Side-chain recognition between a minibinder and a pentacotripeptide-repeat region

The starting design is a helical minibinder of 92 residues that lies against its target mainly through helices 1 and 4. The target is the pentacotripeptide-repeat region of a PRORP domain-containing protein from Triticinae. All structures and binding effects described here are computed, not measured.

Target sequence: MIDLFNSMKSNGIEATCHVFNILIGAYAKCGVMDEAMLTFTEMRRQGVSPDVFTYATVIVSLCRTSRLANAIDKFDEMIAMGVQPNRPVYQSLIQGYCIIGDAVKAKELVSEMMNKVIPRPDIAFFTSIINSLCKERRVMDAQVIFDLVIM

Starting design: MSRRNLTPEQRRIIRRFSHFYFLNKDSGLTGRELIEEFAEEEGEDVEDVRELVAAVIGDPVDIDDPEAYEEALKKAVDLFHEMELEELMAAA

On binder helix 1, H19 hydrogen-bonds to target T57 and the backbone of target F53, F22 rests on target A28 and K29, and L23 meets target A56, V60 and P88. In the following loop, binder D26 forms a salt bridge with target R64. Helix 2 pairs acidic side chains with target arginines, while helix 4 covers a largely nonpolar patch that includes target L4, M8, V19 and I22. Mutations always refer to the binder.

1. A91R against the starting design is a predicted tie. Near the end of helix 4, both alanine and arginine only graze target I13, so the longer side chain finds nothing new to hold. The starting design is kept.

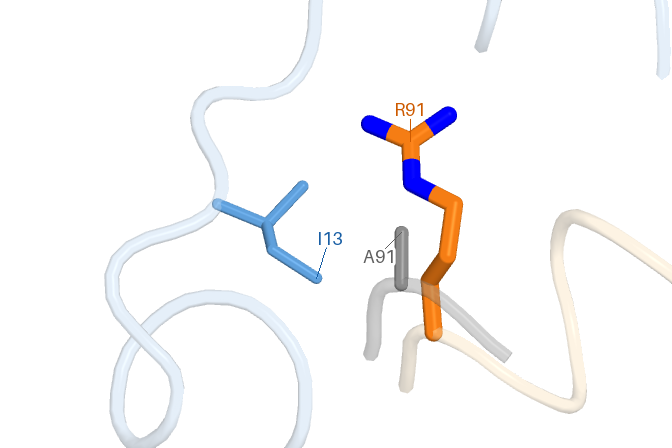
A91R beside target I13, with the old side chain in gray, the new one in orange and target residues in blue. Here and below, any dashes link polar atoms that lie close in one sampled model; the text follows the consensus of the predictions, so the two can differ.

2. H19Q/E51R/E71K/H81F seems, in the model, to help binding. Binder Q19 stays against target F53 but loses the histidine's hydrogen bonds, and F81 merely brushes target K29. Positions 51 and 71 have no lasting contact. A backbone hydrogen bond appears between binder S27 and target F125, but no single mutation can be credited. All four carry forward in the best design so far.

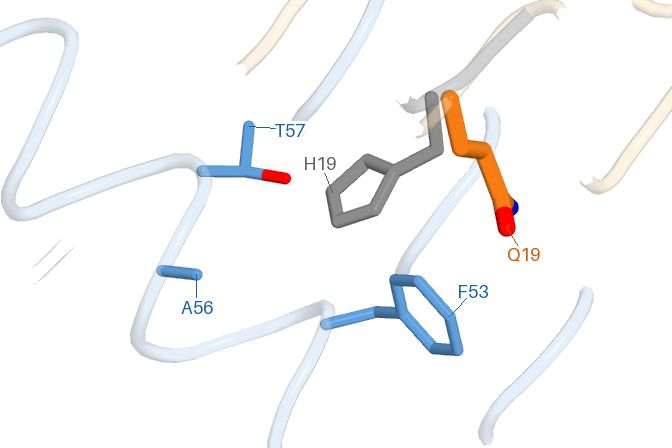
H19Q with target F53, A56 and T57.

3. Following R15L/E37K/E40A/A92V, the complex is predicted to be far less stable. On helix 2, binder E37 forms a salt bridge with target R87; lysine puts a like charge there, a plausible cost even though it pairs with target D122. The terminal valine trades backbone hydrogen bonds to target S7 and N11 for packing on S7 and M8. Binder L15 still touches target H18, and A40 is out of contact.

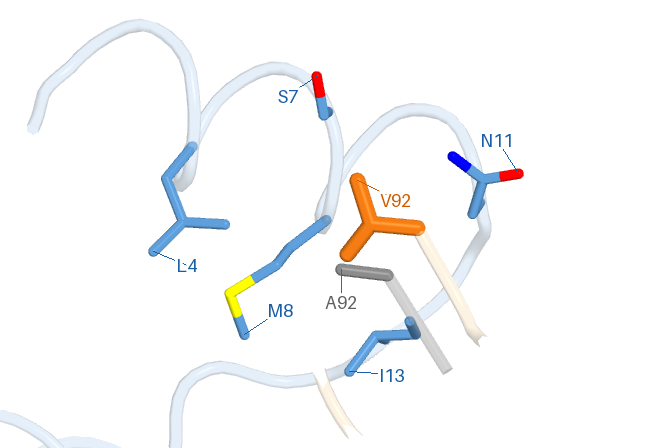
A92V with target S7, M8 and N11.

4. Relative to the best design so far, L23V/E40Q/L88I is predicted to bind worse. Binder V23 keeps target A56 and P88 and adds T57, but loses V60 and the backbone hydrogen bond to R64. Binder I88 no longer reaches target L23, Q40 makes no lasting contact, and the salt bridge from binder E41 to target R87 disappears. The cost may be shared among these changes.

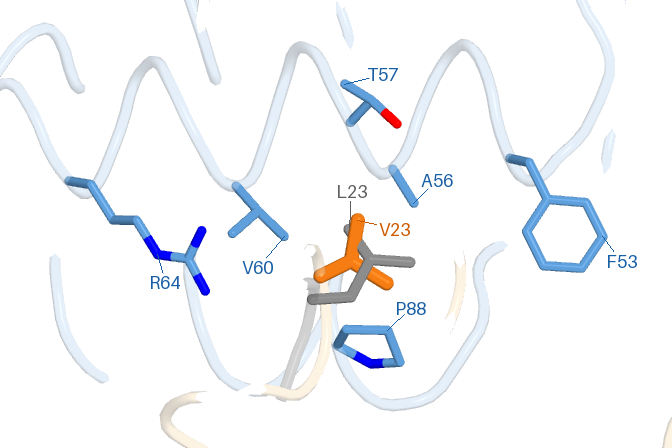
L23V with target A56, T57, V60, R64 and P88.

5. Mutant I14L/F22R/K25R shows a large loss in predicted affinity, and the model cannot place it reliably on the target. Position 14 lies outside the interface, and position 25 stays positive. F22R is the likeliest cause, since it replaces a ring lying on target A28 and K29 with a positive charge near K29 and R64.

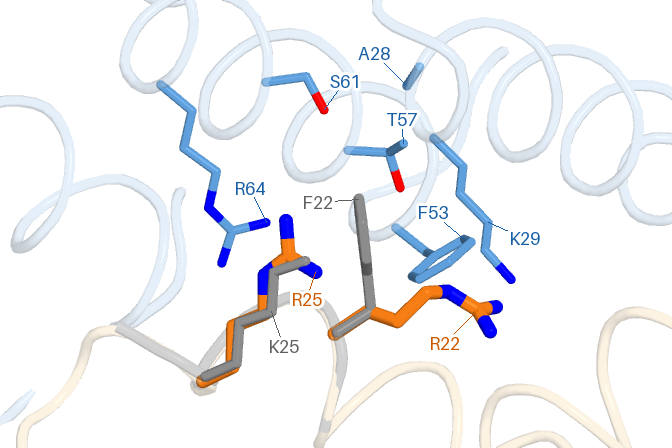
F22R and K25R with target A28, K29 and R64.

6. Following R15L/L23V/V49I, predicted binding is enhanced. Where the arginine touches only target H18, binder L15 also reaches N21 and I22. Binder V23 holds target A56, V60 and P88, while its neighbor F22 gains target T57 and S61; I49 lies outside the interface. Helix 1 appears to sit more snugly, although R15L and L23V have each appeared in a losing mutant, so context evidently matters. All three mutations join the best design so far.

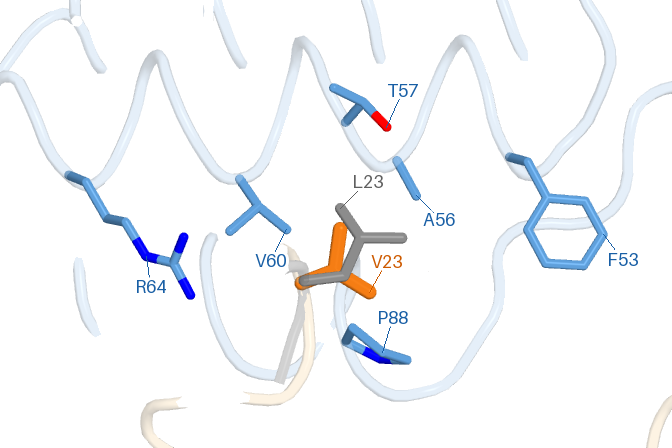
L23V with target A56, V60 and P88.

7. R16H/S27H/F80E against the best design so far gives a large predicted advantage to the existing design. Histidine at 16 stays on target F53 but loses the salt bridge to D51. Glutamate at 80 gives up the ring's contact with nonpolar target I22. These losses presumably outweigh what binder H27 gains by touching target P88 and F125 and hydrogen-bonding to Q91.

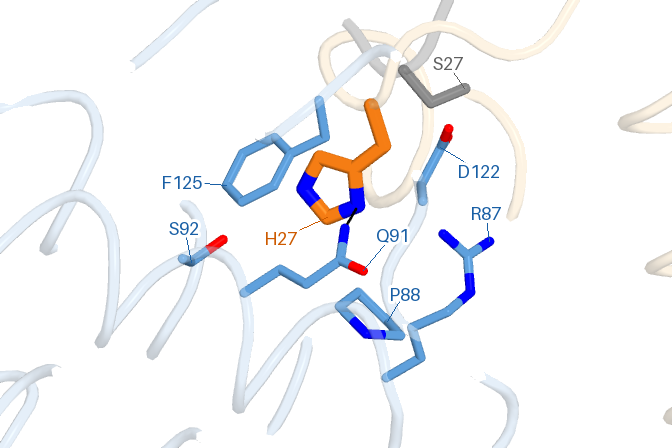
S27H with target P88, Q91 and F125.

8. Q19E/F22R/F81L seems to hurt computed binding badly, leaving no dependable placement. In the best design so far, binder F22 spans target A28, K29, T57 and S61, and F81 covers target I22, G25, A26 and K29. The mutant removes both rings and adds a charge beside target F53. F22R is again suspect, though it is not tested alone.

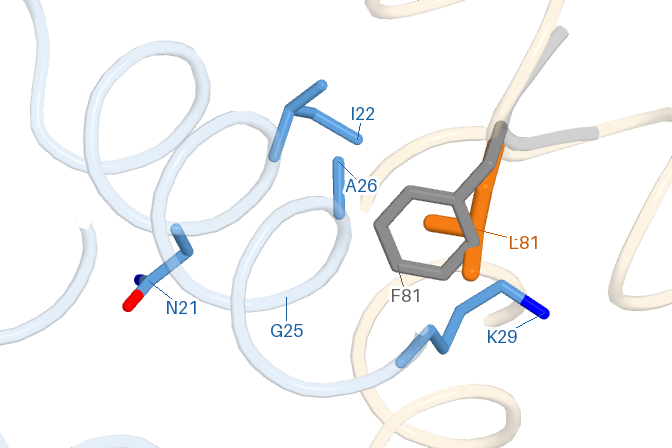
F81L with target I22, G25, A26 and K29, the mutant laid onto the earlier design's pose.

9. Following L88I, the modelled complex is about equally stable. This helix 4 side chain keeps target V19 and exchanges M8 and L23 for L4 and I22. The nonpolar patch apparently accepts either branching pattern, and leucine is kept.

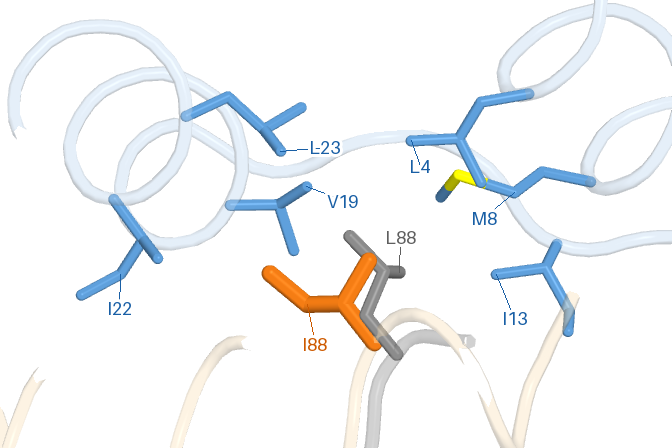
L88I with target L4, M8, V19, I22 and L23.

10. Relative to the best design so far, K25M/E42F/F81L is expected to bind worse. Methionine removes a like charge beside target R64, and binder F42 adds target V52 to its contact with F53, both seemingly favorable. Binder L81, however, reaches only target I22 and G25, losing A26 and K29. Reduced coverage by the smaller side chain may explain the decline.

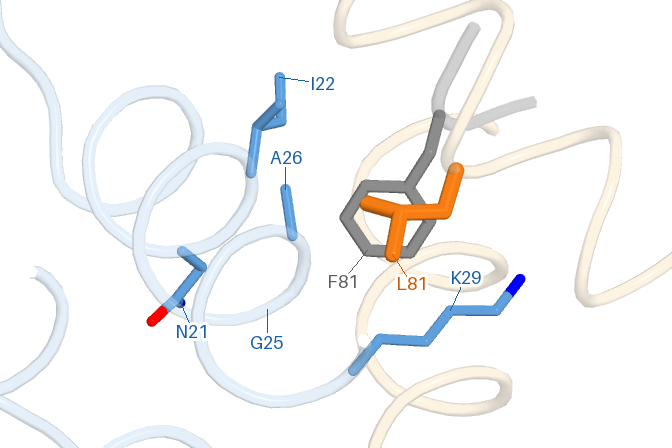
F81L with target I22, G25, A26 and K29.

11. Mutant R11S/V23Q/D26M/E84T suffers a large loss in computed affinity and has no convincing bound arrangement. It brings a polar amide to the nonpolar site at target A56, V60 and P88. It also removes the acids that pair with target R64 and hydrogen-bond to target H18. Any of these could matter, whereas binder R11 has only a glancing contact to lose.

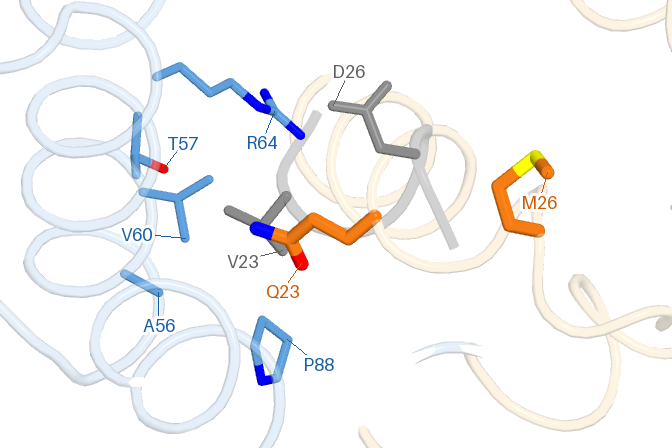
V23Q and D26M with target A56, V60, R64 and P88, the mutant laid onto the earlier design's pose.

12. Following V23F/S27Y/D78Y, predicted binding is sharply reduced, and the binder's position becomes uncertain. Phenylalanine may be too large for the space that valine occupies among target A56, V60 and P88. The mutant also adds bulk to the loop near target D122 and removes the acid that pairs with target K29.

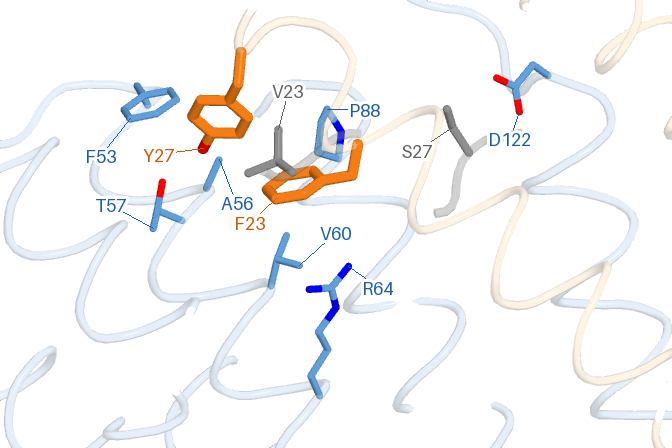
V23F and S27Y with target A56, V60, P88 and D122.

13. V23I/S27Y/A91S against the best design so far leaves the existing design far ahead in predicted binding. Binder I23 exchanges target V60 for T57, and S91 remains peripheral. Binder Y27 lies on target P88, Q91 and F125 and hydrogen-bonds to S92, but binder Q19 leaves target F53 and K25 leaves target R64. As with histidine, a ring at 27 may gain local contacts while unsettling helix 1.

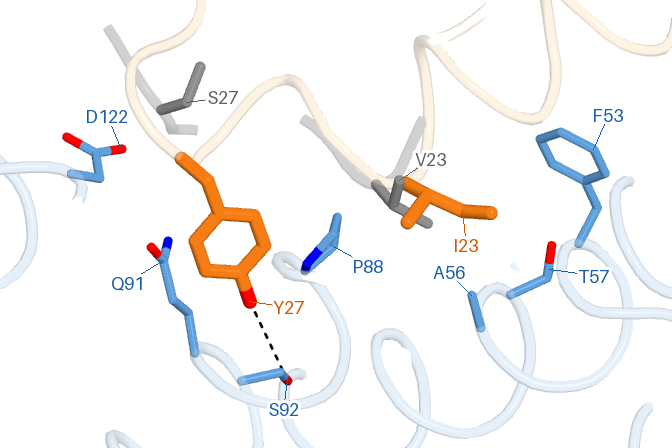
V23I and S27Y with target A56, T57, P88, Q91 and S92.

14. A91R, on the present background, seems to help modelled binding. The arginine now lies against target I13, probably through its aliphatic stem. Elsewhere, binder R12 reaches target H18 and Q19 hydrogen-bonds to target T57, although the salt bridge from binder D78 to target K29 is lost. The earlier tie suggests that the benefit depends on the other mutations present. R91 joins the best design so far.

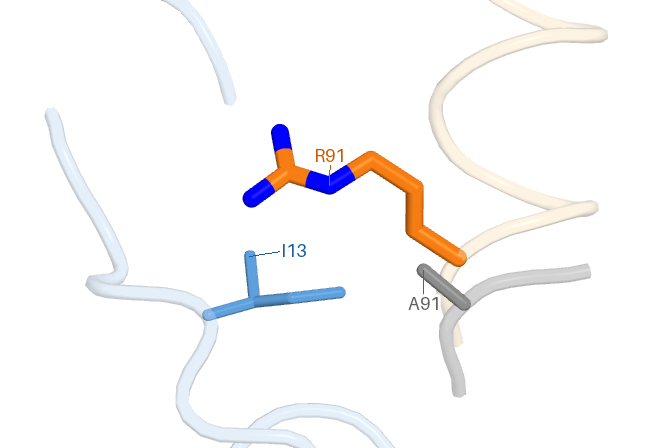
A91R with target I13.

15. Following L15S/E37D/R91F, the complex is expected to be much less stable. Binder D37 keeps the salt bridge to target R87 but loses glutamate's packing against it. Binder F91 retains target I13 and adds a backbone hydrogen bond to S7. The clearest loss is at 15, where serine scarcely reaches target H18 and I22, probably leaving exposed the surface that leucine covers.

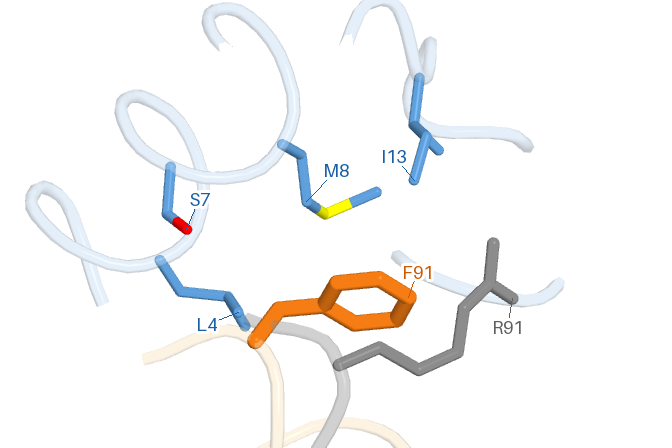
R91F with target S7 and I13.

16. Relative to the best design so far, L15R/Q19E/V23F is predicted to bind far worse, with no reliable placement. It undoes the leucine at target H18, N21 and I22, puts a charge where glutamine hydrogen-bonds to target T57, and may crowd the site at target A56 and V60. Q19E and V23F each recur from poorly placed mutants, but neither is isolated.

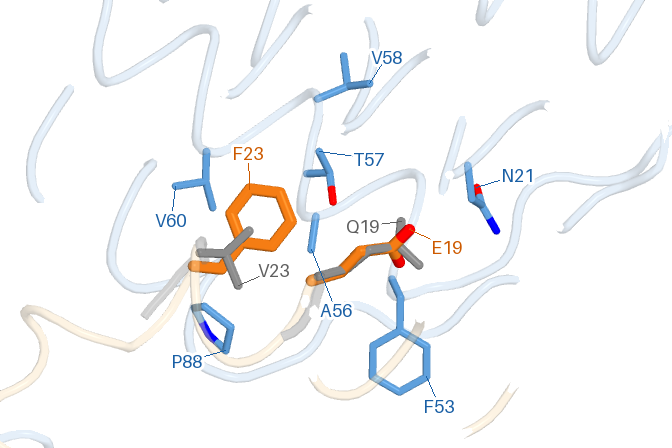
V23F and Q19E with target F53, A56, T57 and V60, the mutant laid onto the earlier design's pose.

17. Mutant R16F shows a large loss in predicted affinity. Both side chains lie on target F53, but with phenylalanine, binder R12, L15 and Q19 lose their contacts with target H18, N21 and F53, respectively. A rigid ring may disturb the seating of helix 1, and it cannot offer a positive charge to nearby target D51. Arginine is kept.

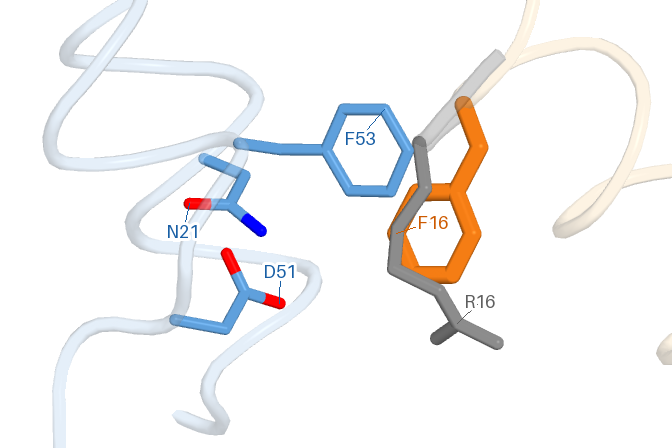
R16F with target N21, D51 and F53.

The best design overall is mutant 14, which carries R15L/H19Q/L23V/V49I/E51R/E71K/H81F/A91R. It is predicted to bind far better than the starting design, with a confidently modelled interface.

Final design: MSRRNLTPEQRRIILRFSQFYFVNKDSGLTGRELIEEFAEEEGEDVEDIRRLVAAVIGDPVDIDDPEAYEKALKKAVDLFFEMELEELMARA

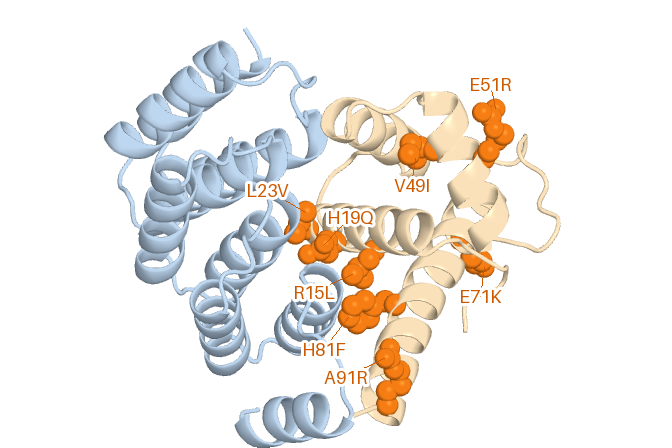
The whole final complex, with the target in pale blue, the binder in pale orange and side chains that differ from the start as orange spheres.

The predictions favor a binder whose helix 1 fits closely along the target. They prefer leucine at 15 over target H18, N21 and I22, arginine at 16 beside target F53 and D51, and a neutral polar side chain at 19 near target T57. Position 22 suits phenylalanine against target A28 and K29, and position 23 a compact aliphatic residue among target A56, V60 and P88. Acids at 26 and 37 complement target R64 and R87. On helix 4, the favored arrangement has phenylalanine at 81 over target G25 and A26, glutamate at 84 beside target H18, leucine or isoleucine at 88 on target V19, and arginine at 91 against target I13.

The clearest substitution to avoid is phenylalanine at 16, which loses on its own. Evidence from combined mutations also argues against a charge at 19 or 22, a large or polar residue at 23, a ring at 27, smaller side chains at 15 and 81, and a positive charge facing target R87. New contacts at the rim appear worthwhile only when helix 1 stays well seated.